Biochemist: A tyrosine sits among the helical leucines and isoleucines of this site on a phage tail assembly protein from Pasteurellaceae. How does an antibody Fv fit around it?

The target is MANAAQQVLTNLRVQTTYKLQYPIALPDGRVIETLDVRRPKGKDFRLLDEKGFDPEKDGVKILRFYIQQLTTLVPEDIDELDAADIKGLNNLLEDMLIEGKSDK

The starting Fv is VH: QVQLVQSGAEVKKPGSSVKVSCKASGGSIRFQLISWVRQAPGQGLEWMGWILLALLSINYAQKFQGRVIITADESSNTAYMELNSLKSEDTAVYYCAKEEKIINPDDYSNSGSYILIWGQGTMVTVSS VL: DIVLTQTPLSLPVSLGDQASISCRSSQSLVDSNGNNLLHWYLQKPGQSPKLLIYKASNRFSGVPDRFSGSGSGTDFTLKISRVEAEDLGVYFCSQGLRRPPITFGAGTKLELK

Predicted starting complex, target first:
């Protein structure tokens, strides 16, 4: 009982589920319809800083870095994401990272 | 609550550059969506660009592309806006501001925002 | 860019009057949740702008209830039921739906007759 309630609270705090507009097929025959995106931690920002990305030029690389860090997708699967879902994932990351969110 | 305190007024010659600072308190600048807005005397408000340091994300208004550089430094908790090749029409009060996102969890491709907090403004005067 | 047109640009009033300010958008400001992403700011003389109303009709914390916002889609109105001296200044509407950039109306100066 306490473990089940604690597990729900833990899940809500560690990840958000993103529903793909355009599901992707994996090489093993599975179809991904959703992605679990974990919340970034201090290590993720350190790793980002260590990459030395140029914010003016490397926007795609930066987003790809976060998708690799925060989801279970491998690089080949990231290459199959629709542009609409790339945009959607970028907006989800903004929502996770910007402090002081407003009412819905 | 985040607060934003800007550097003091500046007088500049045409052709030079200005760099305005915006120090945040009450929260880490890394997680704030910081935008810059200017207001020429007697005129309206003009959005210049924004930075989200957590994503290394920077965006500039087309009008300022090539002349504006927006940066942030987590160790000093400060954002910066540098405007190069100054002209007399760049005379304005420059504001840093914190944007708030309007979250739509059912459609992440449609996110909105508004400005929640404004700095006190920095007057930049460009004259010969 | 989304263009916001405010009317009037100058609004002379007496204290205690009702005031009404219009903002029209070149495009609908309704998001997929049905929110109207039109916001109102007040800039008092010598000060930075301050948020008054967000999402067309929601008063920001500490804003008196004599301020009300209404409208949807492309047509929006800010009303002040009884103007007080502290309400004088320039009112801006703003949209944050299609960004970058955020865009602003030209402003409405609320001033004493």
């Amino acid at each position: 009982m306490a473990n089940a309630a604690q597990q729900v609270l833990t899940n809500l705090r560690v990840q958000t589920t993103y529903k793909l507009q355009y599901p992707i097929a994996l090489p093993d025959g599975r179809v991904i319809e959703t992605l679990d995106v974990r919340r970034p931690k201090g290590k993720d920002f350190r790793l980002l800083d260590e990459k030395g990305f140029d914010p003016e030029k490397d926007g795609v690389k930066i987003l790809r870095f976060y998708i690799q860090q925060l989801t279970t997708l491998v690089p080949e699967d990231i290459d199959e994401l629709d542009a609409a879902d790339i945009k959607g994932l970028n907006n989800l990351l903004e929502d996770m990272l910007i402090e002081g969110k407003s009412d819905k | 609550q985040v607060q934003l305190v800007q550097s003091g007024a500046e007088v500049k010659k045409p052709g030079s550059s200005v760099k305005v600072s915006c120090k945040a308190s009450g929260g880490s600048i890394r997680f704030q969506l910081i935008s810059w807005v200017r207001q020429a005397p007697g005129q309206g408000l003009e959005w210049m660009g924004w930075i989200l340091l957590a994503l290394l994300s920077i965006n500039y208004a087309q009008k300022f592309q090539g002349r504006v550089i927006i940066t942030a430094d987590e160790s000093s908790n400060t954002a910066y806006m540098e405007l190069n090749s100054l002209k007399s029409e760049d005379t304005a009060v420059y504001y840093c501001a914190k944007e708030e996102k309007i979250i739509n969890p059912d459609d992440y491709s449609n996110s909105g925002s508004y400005i929640l907090i404004w700095g006190q403004g920095t007057m930049v005067t460009v004259s010969s | 860019d989304i263009v916001l047109t405010q009317t009037p640009l100058s609004l002379p009033v007496s204290l205690g009057d009702q005031a009404s300010i219009s903002c029209r958008s070149s495009q609908s400001l309704v998001d997929s949740n049905g929110n109207n992403l039109l916001h109102w700011y007040l800039q008092k003389p010598g000060q930075s702008p301050k948020l008054l109303i967000y999402k067309a009709s929601n008063r920001f914390s500490g804003v008196p209830d004599r301020f009300s916002g209404s409208g949807s889609g492309t047509d929006f109105t800010l009303k002040i039921s009884r103007v007080e001296a502290e309400d004088l200044g320039v009112y801006f509407c703003s949209q944050g739906l299609r960004r970058p950039p955020i865009t602003f109306g030209a402003g409405t100066k609320l001033e004493l007759k």

Structural biologist: All structures and binding outcomes here come from computation, not measurement. Numbering is sequential along each chain. That tyrosine, target Y66, meets heavy CDR-H2, while CDR-H1 and CDR-H3 follow the target's acidic helix and tail.

Biochemist: What does heavy A54->Q + L55->P + S111->Y do?

Structural biologist: Computed binding goes down sharply, with no reliable pose. In the parent, heavy A54 hydrogen-bonds through its backbone to target Y66, and heavy L55 nestles against target Y66, L93, E94 and L97. Glutamine may crowd this spot and proline may distort the loop. Heavy S111 only grazes the target, but none of the three can be blamed alone.

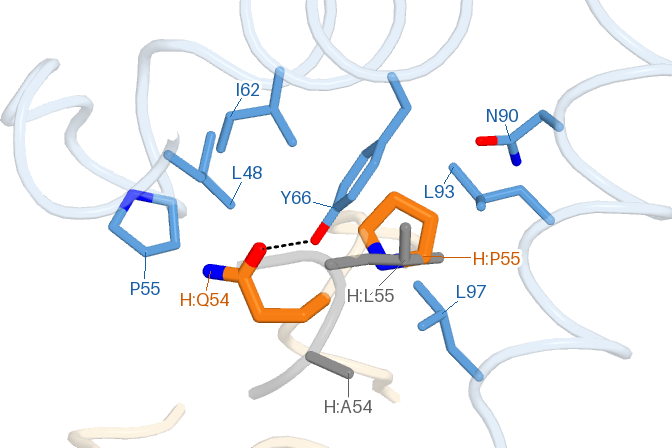
Heavy L55->P and A54->Q near target Y66, L93 and L97, with old side chains gray, new ones orange and target residues blue. Throughout, dashed lines are the polar contacts of just the one model drawn; some don't hold up in repeat predictions, and the text doesn't count them.

Biochemist: And heavy R30->K + L56->W?

Structural biologist: Computed binding goes down. In CDR-H1, lysine keeps the arginine's contact with target F45 but loses its salt bridge to D49. Heavy L56 lies against target L48, P55 and I62, whereas tryptophan reaches only P55, perhaps because it is too broad.

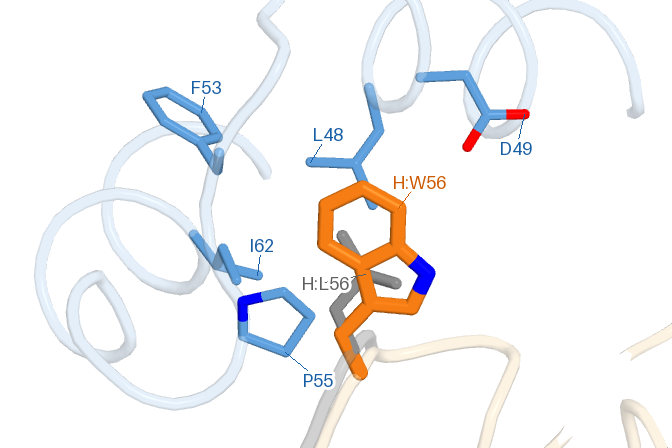
Heavy L56->W beside target L48, P55 and I62.

Biochemist: How does heavy S28->D + L56->S + K98->H fare?

Structural biologist: This mutant's computed binding goes down. Serine bonds to the target P55 backbone but gives up L48 and I62. Histidine loses the hydrogen bond from heavy K98 to the target E99 backbone, and heavy R30 loses its contacts too. Heavy 28 stays peripheral.

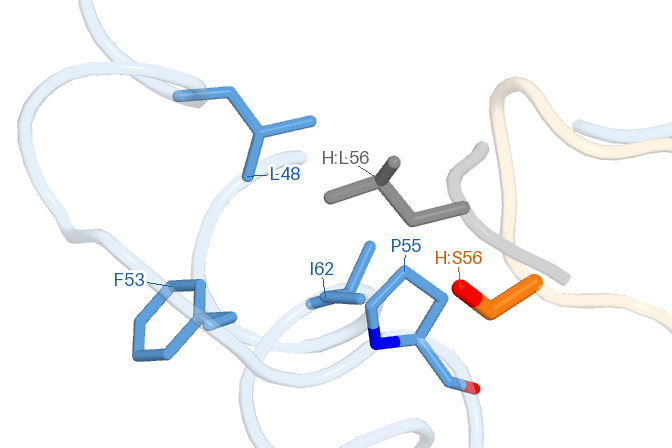
Heavy L56->S with target L48, P55 and I62.

Biochemist: What about heavy L52->W + A54->I + Y108->Q?

Structural biologist: Computed binding goes down a long way, and the pose is uncertain. The parent's heavy L52 rests on target E94 and I98, while heavy Y108 in CDR-H3 spreads over target Y18, G88, N91, L92 and D95. Extra bulk in CDR-H2 or the missing ring could each be responsible.

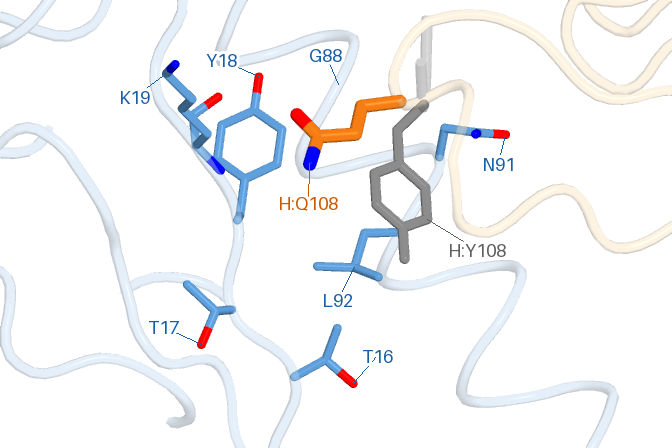
Heavy Y108->Q near target Y18, N91 and L92.

Biochemist: Take heavy L56->N + E100->H + Y114->H.

Structural biologist: Down goes computed binding, and the pose shifts. Like serine, asparagine bonds to the target P55 backbone while abandoning L48 and I62, probably a poor trade. Histidine at heavy 100 loses the glutamate's hold on target G100, K101 and S102. Heavy 114 has little contact either way.

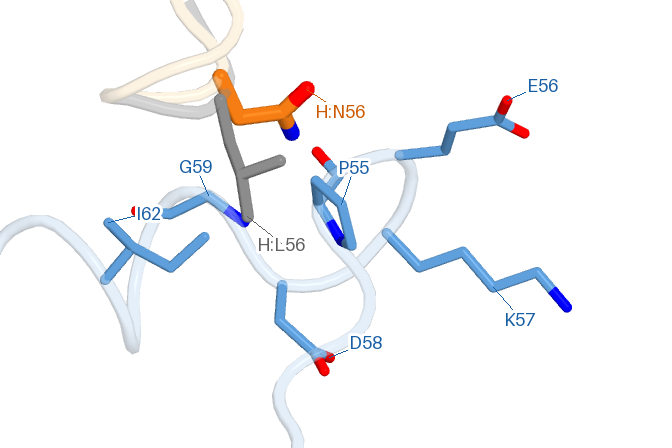
Heavy L56->N near target P55, E56 and I62, with the old binder laid onto the new pose.

Biochemist: And heavy L33->I + L56->Y?

Structural biologist: Computed binding holds about level, so the parent stays. Isoleucine still meets target I98. Tyrosine preserves all three contacts of heavy L56 and adds a hydrogen bond to target D49, although two contacts vanish elsewhere. Covering target L48 and I62 seems to be what heavy 56 needs.

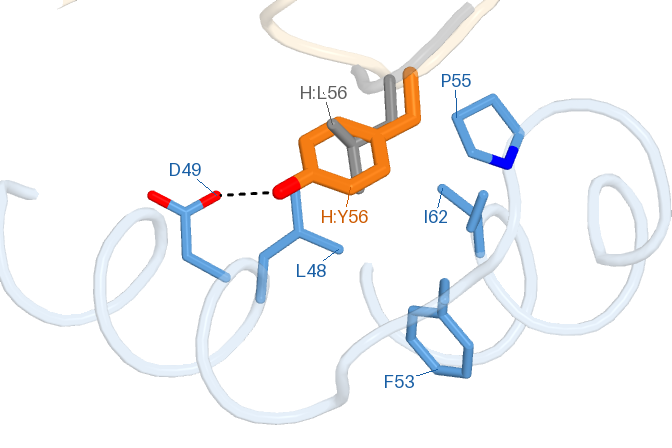
Heavy L56->Y among target L48, D49, P55 and I62.

Biochemist: What happens with heavy F31->I + A54->W + K101->W?

Structural biologist: Computed binding goes down steeply, leaving no trustworthy pose. In the parent, heavy F31 covers target F45, L97 and E99, and heavy K101 forms salt bridges with target E94 and D95. Tryptophan cannot supply that charge, and heavy 54 is enlarged again, so there are several plausible causes.

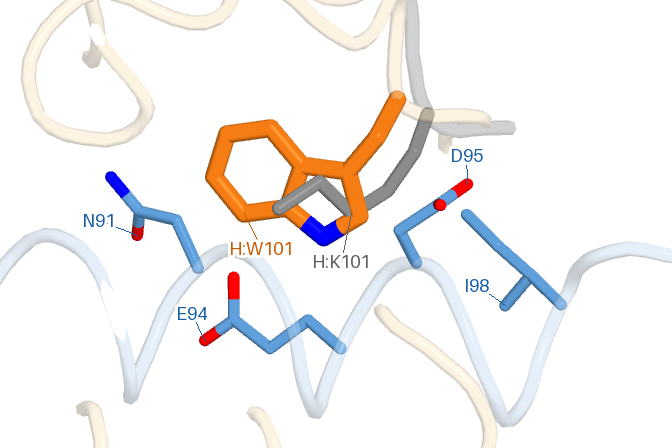
Heavy K101->W beside target E94, D95 and I98.

Biochemist: Heavy S109->V alone?

Structural biologist: There is no real change in computed binding, and the parent is retained. Both side chains merely skim target Q21, G88 and N91, so this CDR-H3 position probably contributes little.

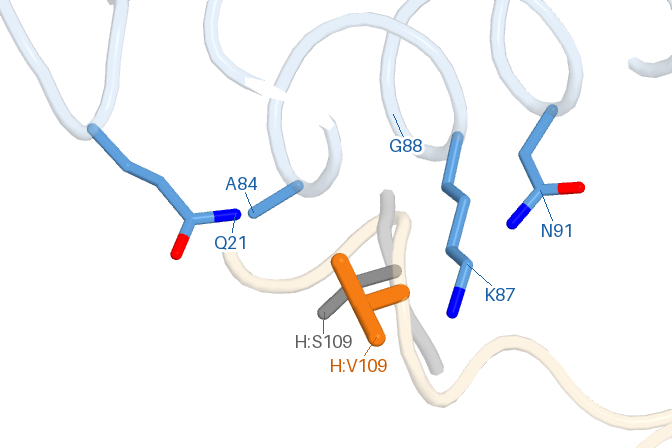
Heavy S109->V near target Q21, G88 and N91.

Biochemist: What of heavy E100->Q?

Structural biologist: Computed binding goes up, making this mutant the parent. Glutamine keeps the bond to the target K101 backbone but drops the glutamate's other contacts, while heavy K101 and I103 gain backbone hydrogen bonds with target D103. Removing a negative charge beside an acidic tail may help the chains pair, even though heavy K101 loses its salt bridge to target D95.

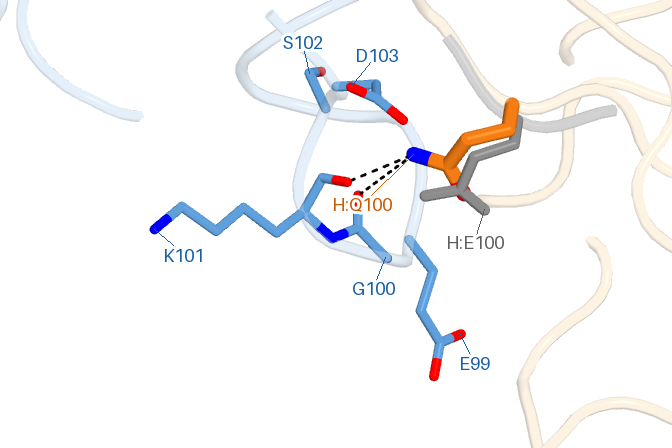
Heavy E100->Q along target E99 to D103.

Biochemist: From there, heavy A54->R + I102->T?

Structural biologist: Computed binding goes down heavily. Arginine retains the alanine's contacts with target Y66 and L97 and reaches F45, but heavy R30 loses its salt bridge to target D49. Threonine gives up the isoleucine's contact with target D103. Every mutant enlarging heavy 54 has fared badly, which suggests limited room, though each carries other substitutions.

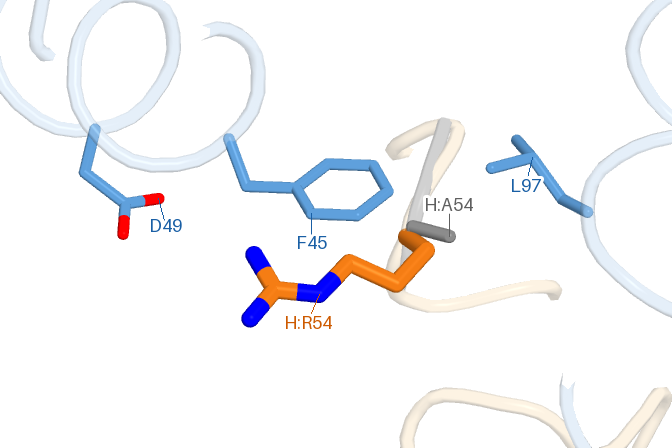
Heavy A54->R near target F45, D49 and L97.

Biochemist: And heavy F31->R + L55->F + light N35->D?

Structural biologist: With these, computed binding goes up, and all three are carried forward. Phenylalanine keeps the contacts of heavy L55 and adds target I62, L63 and N90, apparently filling the hydrophobic pocket better. Arginine at heavy 31 stays on target F45 and bonds to the backbone of M96 and L97, plausibly capping the helix end. Light D35 loses the asparagine's bond to the target K104 backbone. The credit cannot be divided.

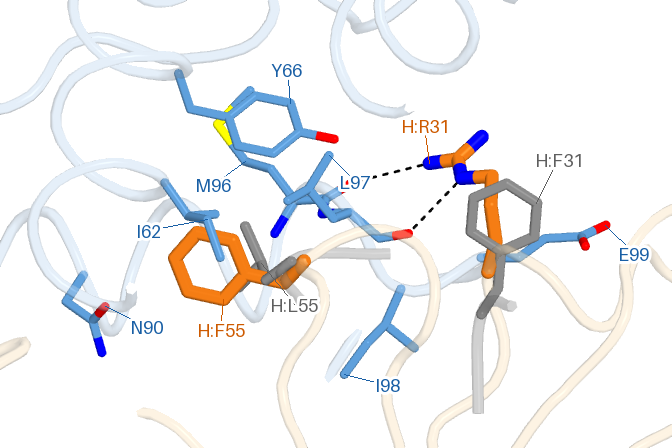
Heavy L55->F and F31->R with target I62, Y66, M96 and L97.

Biochemist: How about heavy F55->T + K101->R + S109->N?

Structural biologist: Computed binding goes down by a wide margin. Threonine hardly reaches the pocket that phenylalanine fills, the likeliest cause. Arginine keeps the salt bridge to target E94 but loses the lysine's contacts with D95 and D103. Asparagine's new bond to the target G88 backbone does not compensate.

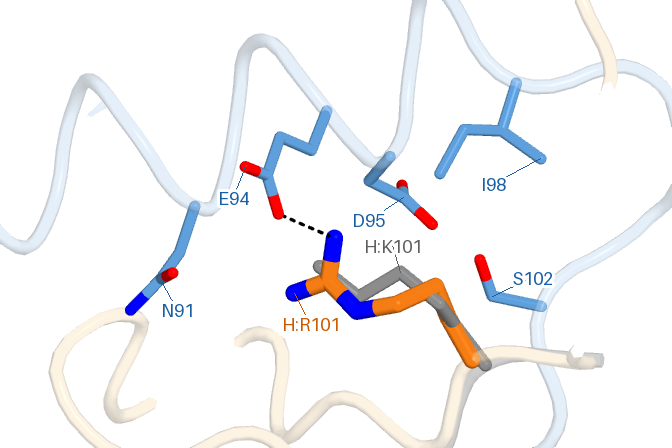
Heavy K101->R near target E94, D95 and I98.

Biochemist: What does heavy L52->I do?

Structural biologist: It makes computed binding go down. Isoleucine still touches target I98 but leaves E94, and CDR-H3 loses its backbone bonds to target D103. The two isomers are equally hydrophobic, so branching nearer the backbone probably spoils the fit.

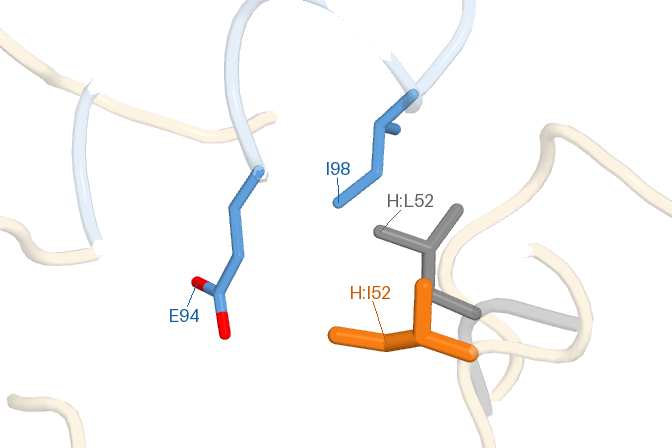
Heavy L52->I beside target E94 and I98.

Biochemist: And heavy P105->E + light P100->L?

Structural biologist: Computed binding goes up, and both substitutions are kept. Neither position holds a steady target contact before or after, so direct contacts do not explain it. Replacing the prolines may let CDR-H3 and CDR-L3 settle differently. Heavy W50 now meets target E94 and heavy Y60 regains a bond to target E56, while some CDR-H3 contacts disappear.

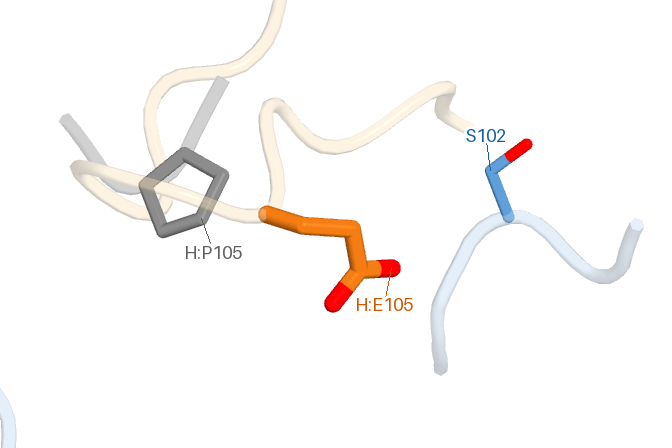
Heavy P105->E with target S102, the old binder laid onto the new pose.

Biochemist: Which design comes out best?

Structural biologist: That last mutant, carrying heavy F31->R + L55->F + E100->Q + P105->E and light N35->D + P100->L. Its computed binding is far above the starting design's, and its interface is confidently predicted.

Its sequence is VH: QVQLVQSGAEVKKPGSSVKVSCKASGGSIRRQLISWVRQAPGQGLEWMGWILLAFLSINYAQKFQGRVIITADESSNTAYMELNSLKSEDTAVYYCAKEQKIINEDDYSNSGSYILIWGQGTMVTVSS VL: DIVLTQTPLSLPVSLGDQASISCRSSQSLVDSNGDNLLHWYLQKPGQSPKLLIYKASNRFSGVPDRFSGSGSGTDFTLKISRVEAEDLGVYFCSQGLRRLPITFGAGTKLELK

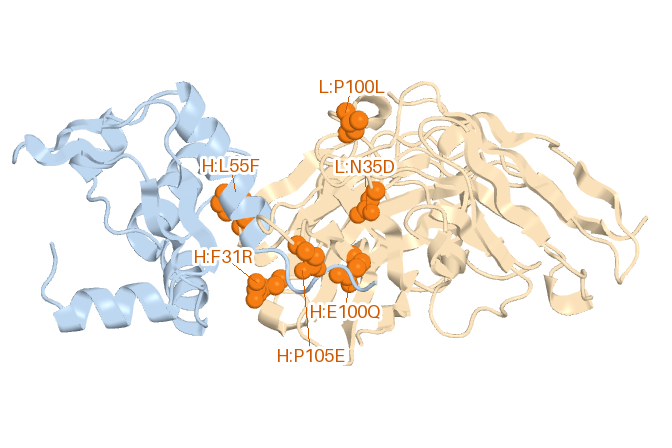
The final complex, with the target pale blue, the binder pale orange and side chains that differ from the start as orange spheres.

Biochemist: So what does this target want?

Structural biologist: The predictions favor a hydrophobic CDR-H2: phenylalanine at heavy 55 against target Y66, L93 and L97, leucine at heavy 52, little alanine at heavy 54, and leucine or tyrosine at heavy 56 covering target L48 and I62. Around that core they favor basic side chains, with heavy R30 at target D49, heavy R31 and K101 bonding to the backbone around the helix end, and light R98 and R99 pairing with target E94 and D95. Beside the tail, glutamine at heavy 100 beats glutamate.

They argue against isoleucine at heavy 52. With less certainty, since these changes come in combinations, they also disfavor bulk at heavy 54, proline or threonine at heavy 55, and tryptophan or small polar residues at heavy 56.